Q: The target is a stress-response A/B barrel domain-containing protein from Porphyromonas, with this sequence: MIRHIVMFKLKEELSERDLTDIISRAKTELEALVPKIDVLRDLKVYTNVNPKEEYHFSLIADLDKFEDVEVYALHPDHMAIVTGLIKPNLAKRACVDIVV

The starting nanobody, numbered sequentially along its chain, is: QVQLQESGGGLVQAGGSLRLSCAASGSISKISLMGWYRQAPGKEREFVATITRKGRTFYADSVKGRFTISRDNAKNTVYLQMNSLKPEDTAVYYCAVLVRDDDGDGIYDIYWGQGTQVTVSS

Folding the sequences together gives this model.
């Protein structure tokens, strides 16, 4: 099984209210992908509680195999969230894919 | 720095067929996905169909079974065969490619063609 882990830093000019709203929407919309994307076993969004770290929130998704990560990433429902919500507000992203 | 050239649009009667083509040129090595979106007057641009380098396809529910997407990787060209066309399919059809953004946030970017008009008369 592959665990896809992404960390997101949002743009510095965003207010704290905007950060909270964007992360809440991202959690709702991204977690709703699980029933829509057949390769996606699970997806959870977590807010970073450490104020000393630069990344604001993370995504953890579970897939059967590494080849499924691209199927998930390029799925039209995922791309709608990326282009409509994530990318307009994003400053930094980091990602690892691990075997679990 | 991807350039897209669409062709194959036009006017057709309901029940008819059209075949759209889109050739990609320029910085094509990072293209992960090619496909088609459409925009009817007064509406938002909507997903129609996409295809990966390995041939996996995605379709909007409204076109599934009527439209077929295919890809020629050697020519970096994507095709949309549109059969059993309905007046509701009337729109400007945009070729789209997704390119990995290695210089920015690491998320895919979408590049758009100029669009080709498809008009389906009743």
């Amino acid at each position: 099984m592959i665990r896809h882990i992404v960390m997101f830093k949002l743009k510095e000019e965003l207010s704290e209210r905007d950060l909270t709203d964007i992360i809440s929407r991202a959690k709702t919309e991204l977690e709703a992908l699980v029933p829509k994307i057949d390769v996606l076993r699970d997806l959870k969004v977590y807010t970073n509680v450490n104020p000393k770290e630069e990344y604001h929130f993370s995504l953890i998704a579970d897939l059967d195999k590494f080849e499924d990560v691209e199927v998930y990433a390029l799925h039209p429902d995922h791309m709608a969230i990326v282009t409509g919500l994530i990318k307009p507000n994003l400053a930094k992203r980091a990602c690892v894919d691990i075997v679990v | 720095q991807v350039q897209l050239q669409e062709s194959g649009g036009g006017l057709v009667q309901a029940g008819g067929s059209l075949r759209l083509s889109c050739a990609a040129s320029g910085s094509i090595s990072k293209i992960s996905l090619m496909g088609w979106y459409r925009q009817a007057p007064g509406k938002e641009r909507e997903f129609v169909a996409t295809i990966t380098r390995k041939g996996r396809t995605f379709y909007a529910d409204s076109v599934k079974g009527r439209f077929t997407i295919s890809r020629d990787n050697a020519k970096n060209t994507v095709y949309l065969q549109m059969n059993s066309l309905k007046p509701e399919d009337t729109a400007v059809y945009y070729c789209a490619v997704l390119v990995r953004d290695d210089d920015g946030d690491g998320i895919y970017d979408i590049y758009w063609g100029q669009g080709t008009q498809v008009t389906v008369s009743s």

A: All structures and binding outcomes here are computed predictions, not measurements.

Q: The first trial is Ile107→Val in the binder's CDR3, where isoleucine rests against the target's Val82, Lys87, Leu90 and Arg93. What happens?

A: Predicted affinity is essentially unchanged, so the parent sequence, meaning the best design so far, stays as it is. Valine keeps Lys87 and Leu90 but no longer reaches Val82 or Arg93. A hydrophobic side chain one carbon smaller apparently covers enough of this patch.

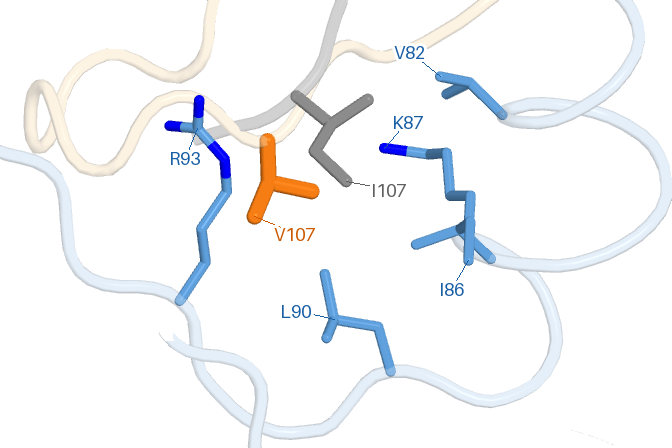
Ile107→Val near the target's Val82, Lys87, Leu90 and Arg93, with the old side chain gray, the new one orange and target residues blue. In every panel, a dashed line is a polar contact in that particular model; a bond that most other predictions lack is treated as absent in the text.

Q: In CDR2, Phe58 lies against the target's His75 and Pro76. How does Phe58→Trp fare?

A: It ranks far better and enters the parent sequence. Tryptophan keeps both contacts and adds the target's Val71 and Leu74, although the binder's Ile110 loosens from Thr83. The larger ring system probably buries more nonpolar surface where a target helix ends in a short loop.

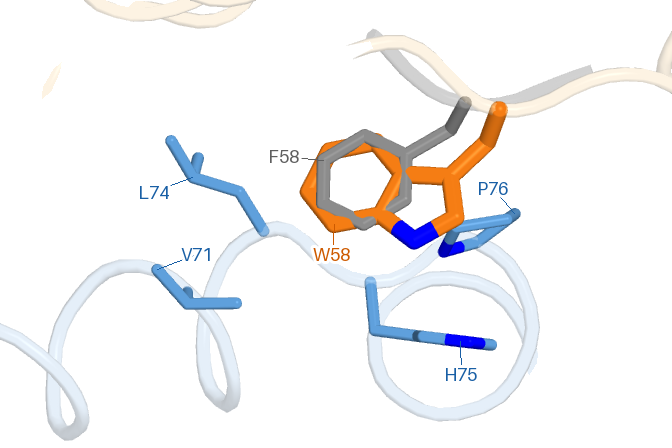
Phe58→Trp with the target's Val71, Leu74, His75 and Pro76.

Q: Nearby in CDR2, Arg56 leans on the target's Val71. What does Arg56→Lys do?

A: The ranking hardly moves, and arginine stays. Lysine only grazes Val71, but it is also long and positively charged, which may be enough to let it stand in.

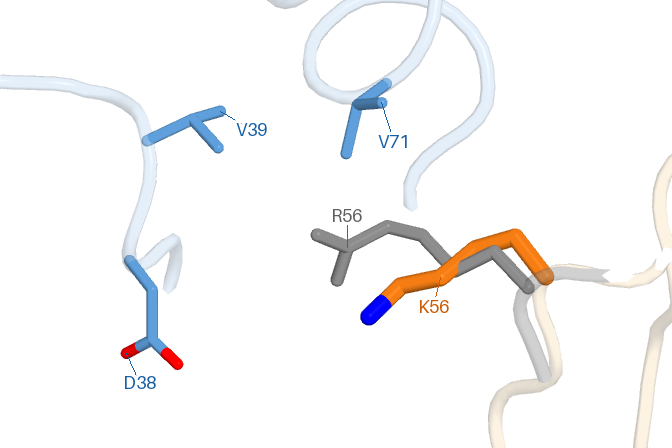
Arg56→Lys with the target's Asp38, Val39 and Val71.

Q: Ile110 in CDR3 now just brushes the target's Thr83. What about Ile110→Gly?

A: Predicted affinity falls sharply, and the swap is dropped. Glycine has no lasting contact with the target, the binder shifts its pose, and its Asp101 loses a salt bridge to the target's Lys87. So faint an original contact hardly explains the fall. Removing the side chain and freeing the backbone may unsettle CDR3.

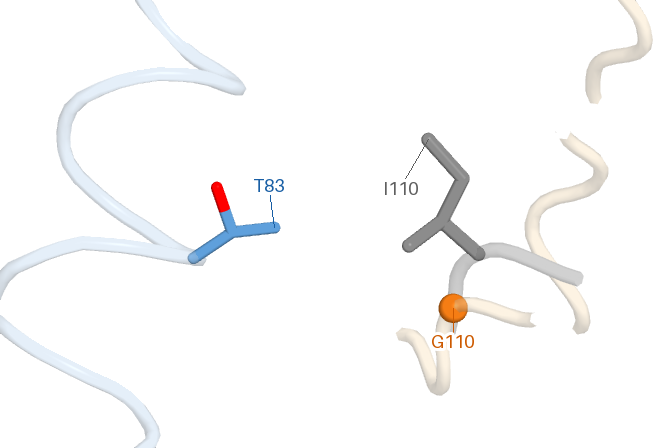
Ile110→Gly with the target's Thr83.

Q: And Ile110→His, at that same light contact with Thr83?

A: It ranks about level with the parent sequence and is not kept. Histidine lightly touches the target's Met79 and Thr83. The binder's Asp101 and Asp109 both lose their salt bridges to Lys87, though Asp109 still lies against it. This suggests that the position can take quite a different side chain, and that the lost Asp101 bridge was not glycine's main problem.

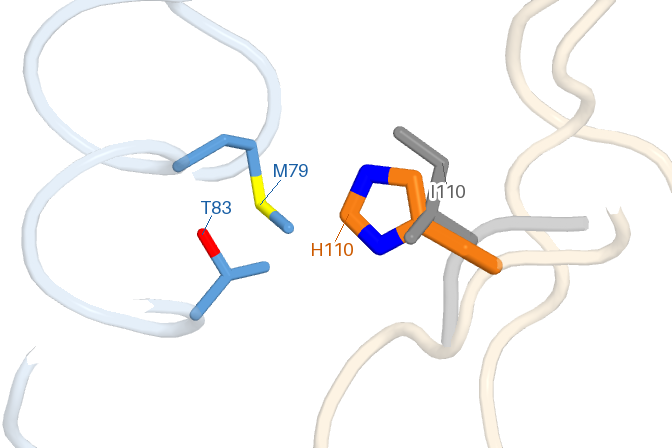
Ile110→His with the target's Met79 and Thr83.

Q: Asp101 in CDR3 pairs with the target's Lys87 in the parent sequence. How does Asp101→Trp come out?

A: The calculation has no real preference, so aspartate remains. Tryptophan finds no stable partner, while the binder's Ser32 loses contact with Leu74 and its Ile107 with Lys87. The bridge may be dispensable because the binder's Asp105 and Asp109 also pair with that lysine in the parent sequence.

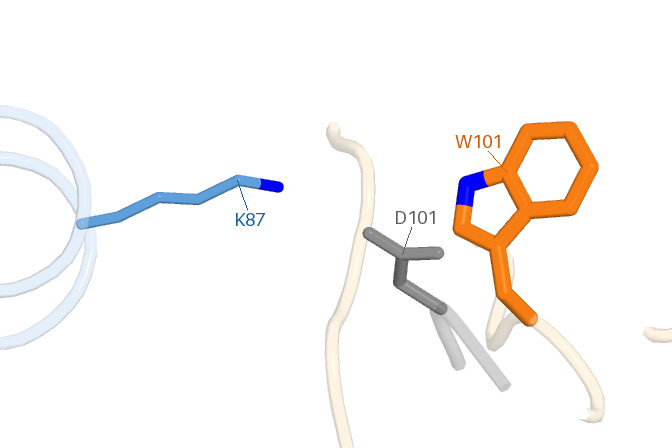
Asp101→Trp with the target's Lys87.

Q: The binder's Asp105 forms its own salt bridge to Lys87 and touches the target's Leu90. What follows from Asp105→Tyr?

A: Predicted affinity holds roughly steady, and the parent sequence is unchanged. Tyrosine gives up both contacts and only skims the target's Arg93, while the binder's Tyr108 comes away from Met79. Again, the remaining aspartates may cover for the missing charge.

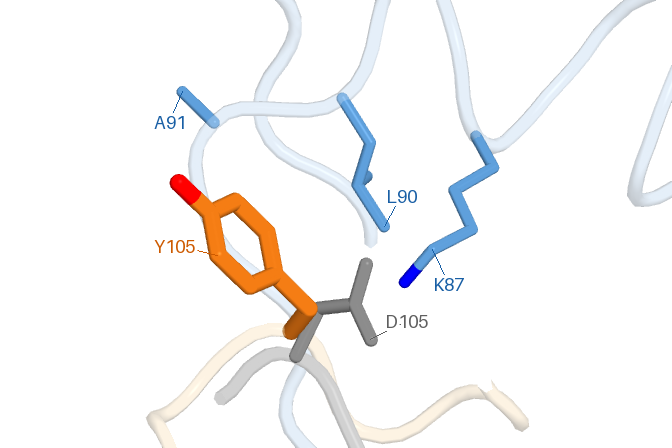
Asp105→Tyr with the target's Lys87, Leu90 and Ala91.

Q: Back in CDR2, what does Arg56→Gly do to a position that rests on the target's Val71?

A: It is strongly disfavored by the calculation and discarded. Glycine makes no consistent contact, and the binder's Ile110 settling onto Thr83 does not compensate. Since lysine was tolerated, the position probably needs a long side chain, a positive charge or simply a backbone less flexible than glycine's. These swaps cannot separate the three.

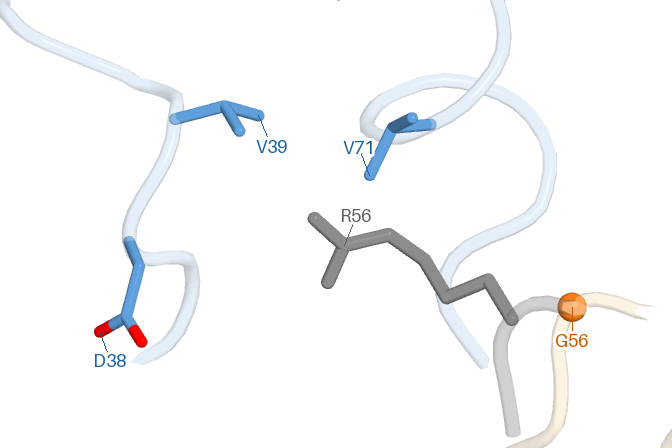
Arg56→Gly with the target's Asp38, Val39 and Val71.

Q: Asp109 is the other CDR3 aspartate bridged to the target's Lys87. What is the result of Asp109→Gly?

A: The design ranks much as before, and aspartate is retained. Glycine is left with only a faint touch on Lys87. Each of the three aspartates has now been replaced singly at little predicted cost, which suggests they back one another up.

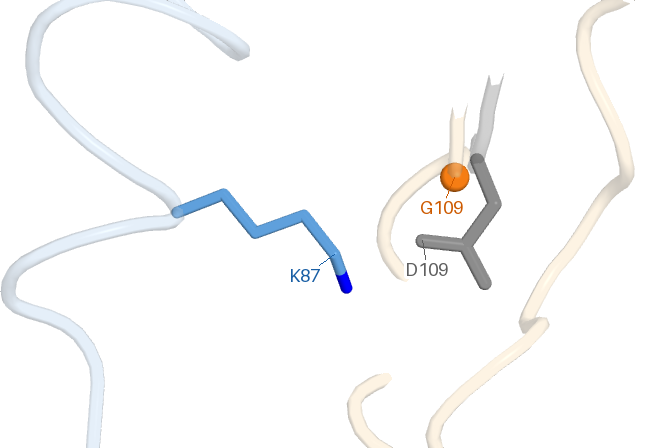
Asp109→Gly with the target's Lys87.

Q: How does Ile110→Thr compare, given isoleucine's marginal contact with the target's Thr83?

A: There is no appreciable change in predicted affinity, so isoleucine stays. Threonine touches Thr83 just as lightly. The binder's Tyr108 gains a backbone hydrogen bond to Lys87 but loses Met79, and the Asp101 bridge disappears. With histidine and threonine both accepted, having a side chain here seems to matter more than its being hydrophobic.

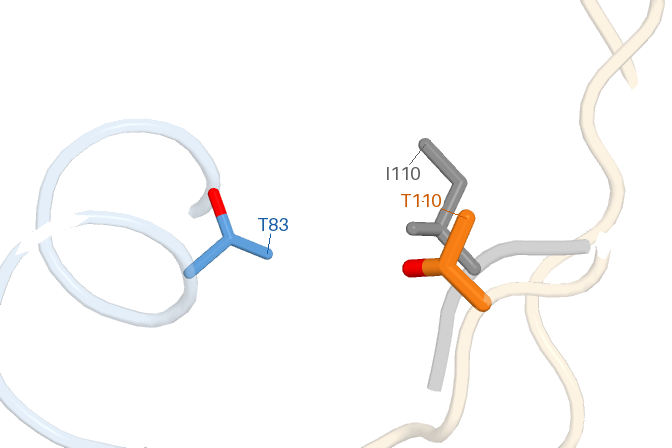
Ile110→Thr with the target's Thr83.

Q: Trp58 in CDR2 covers the target's Val71, Leu74, His75 and Pro76. What happens with Trp58→Tyr?

A: Predicted affinity falls, and tryptophan keeps its place. Tyrosine holds His75 and Pro76 and forms a hydrogen bond to the backbone of Val71, but it loses the packing against Val71 and Leu74. Phenylalanine lacked that packing too, so broad nonpolar coverage seems worth more here than an added hydrogen bond.

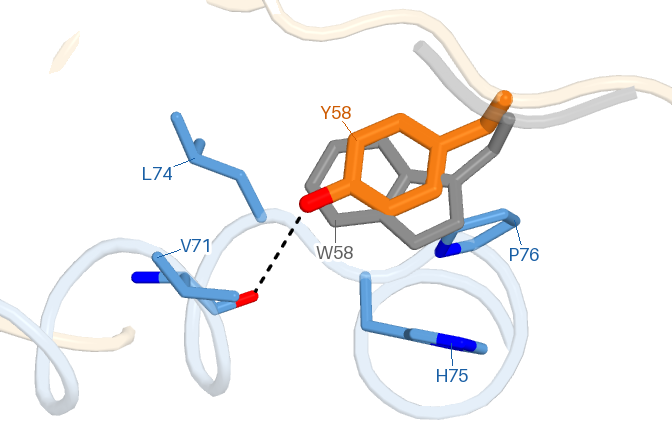
Trp58→Tyr with the target's Val71, Leu74, His75 and Pro76.

Q: In CDR1, Leu33 sits against the target's Leu74. What does Leu33→Tyr give?

A: It ranks far worse and is set aside. The prediction no longer settles on a reliable binding arrangement, so no new contacts can be described. A plausible reason is that a long, rigid ring cannot fit so close to the target's helix.

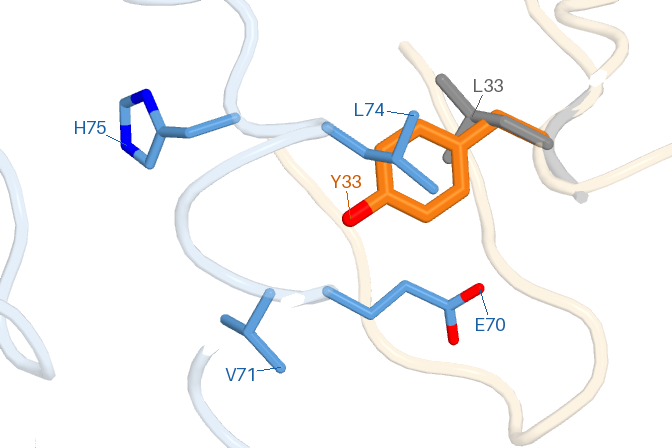
Leu33→Tyr with the target's Glu70, Val71, Leu74 and His75.

Q: In the current parent sequence, Ile107 in CDR3 meets the target's Val82, Lys87 and Arg93. What about Ile107→Leu?

A: The swap is favored by the calculation and carried forward. Leucine touches the same three residues, while the binder's Ile110 now packs against Met79 and Thr83 and its Asp101 lets go of Lys87. The unchanged partners at position 107 do not explain the gain. Leucine branches farther from the backbone than isoleucine or valine, which may let the loop seat more comfortably.

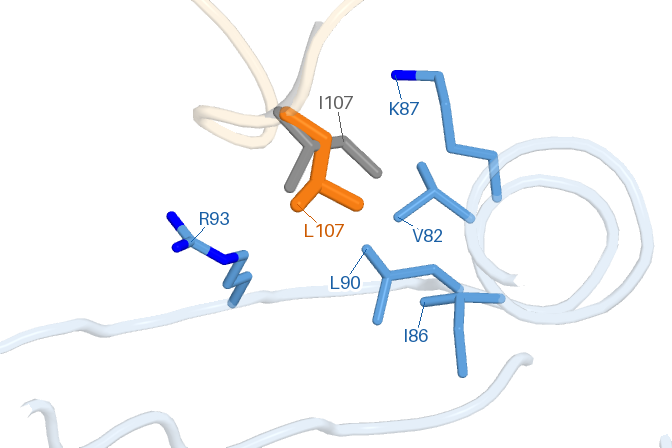
Ile107→Leu with the target's Val82, Ile86, Lys87, Leu90 and Arg93.

Q: What is the outcome of Leu33→Ala, at the CDR1 contact with the target's Leu74?

A: Predicted affinity rises substantially, and alanine joins the parent sequence. It still touches Leu74, and new interactions appear elsewhere: the binder's Arg56 forms a salt bridge with the target's Asp38, and its Tyr108 a hydrogen bond with Glu70. Alanine beats leucine, which beats tyrosine, so space here is probably tight. A small side chain may let the surfaces close enough for those polar pairs to form.

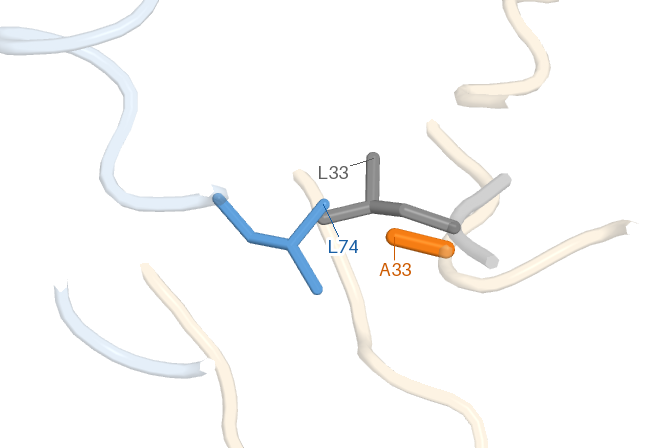
Leu33→Ala with the target's Leu74.

Q: Gly106 in CDR3 makes only glancing contact with the target's Arg93. How does Gly106→Tyr do?

A: It ranks worse, so glycine stays. Tyrosine reaches the target's His4, Val69 and Ala73. Around Lys87, the binder's Asp101 regains its salt bridge and Leu107 adds a backbone hydrogen bond, while Asp105 loses its bridge. The added contacts do not account for the decline. The loop may rely on glycine's compactness or backbone freedom.

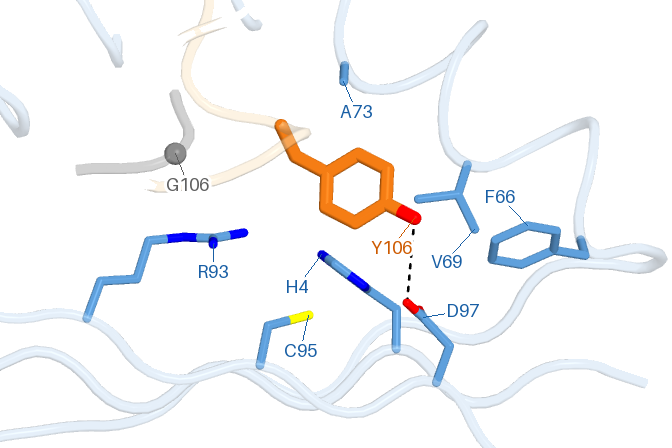
Gly106→Tyr, with the old binder laid onto the new pose, near the target's His4, Val69, Ala73 and Arg93.

Q: Arg53 in CDR2 has no persistent contact with the target. What does Arg53→Thr change?

A: The ranking is practically the same, and arginine is kept. Threonine does not engage the target either, so the position probably lies outside the working interface.

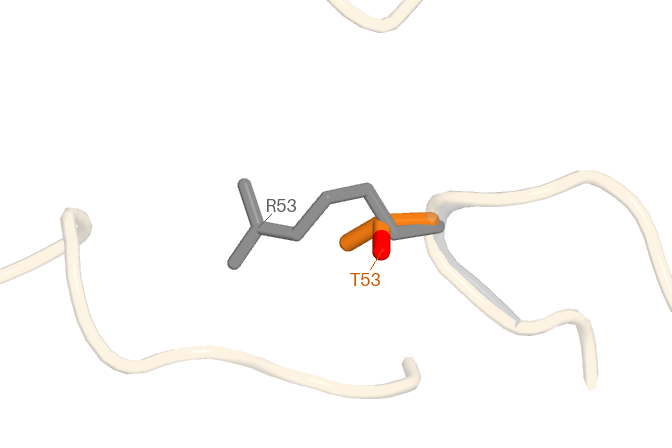
Arg53→Thr, with no target residue close enough to be drawn.

Q: Which design is best overall?

A: The one carrying Leu33→Ala + Phe58→Trp + Ile107→Leu. It ranks far better than the starting nanobody, and its interface is predicted with confidence. Its sequence is: QVQLQESGGGLVQAGGSLRLSCAASGSISKISAMGWYRQAPGKEREFVATITRKGRTWYADSVKGRFTISRDNAKNTVYLQMNSLKPEDTAVYYCAVLVRDDDGDGLYDIYWGQGTQVTVSS

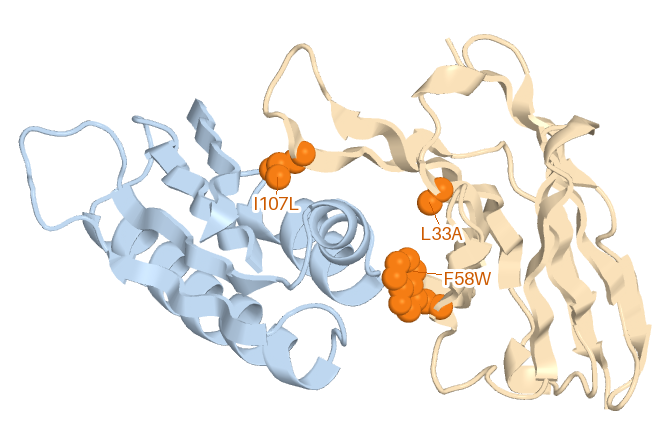
The whole final complex, with the target pale blue, the binder pale orange and the side chains that differ from the start as orange spheres.

Q: What does this target want from a binder?

A: The predictions favor close nonpolar packing along the target's helical surface from Val71 to Thr83. Binder position 58 does best with tryptophan, spanning Val71, Leu74, His75 and Pro76, and position 33 with a small alanine against Leu74. The binder's Ser32, Leu98 and Tyr108 also gather around Leu74, and framework Phe47 meets Pro76, though none of these was varied.

In CDR3, leucine is preferred at position 107, against the target's Val82, Lys87 and Arg93. Position 110 appears to need a side chain but accepts polar ones. In CDR2, position 56 suits a long, basic residue, with arginine reaching the target's Asp38 in the final design. The binder's aspartates complement the target's Lys87, but none looked essential when replaced singly.

The calculation disfavors tyrosine at binder positions 33 and 106, a ring smaller than tryptophan's at 58, and glycine at 56 or 110. Overall, it appears to reward side chains that fit the available space more than those that merely add contacts.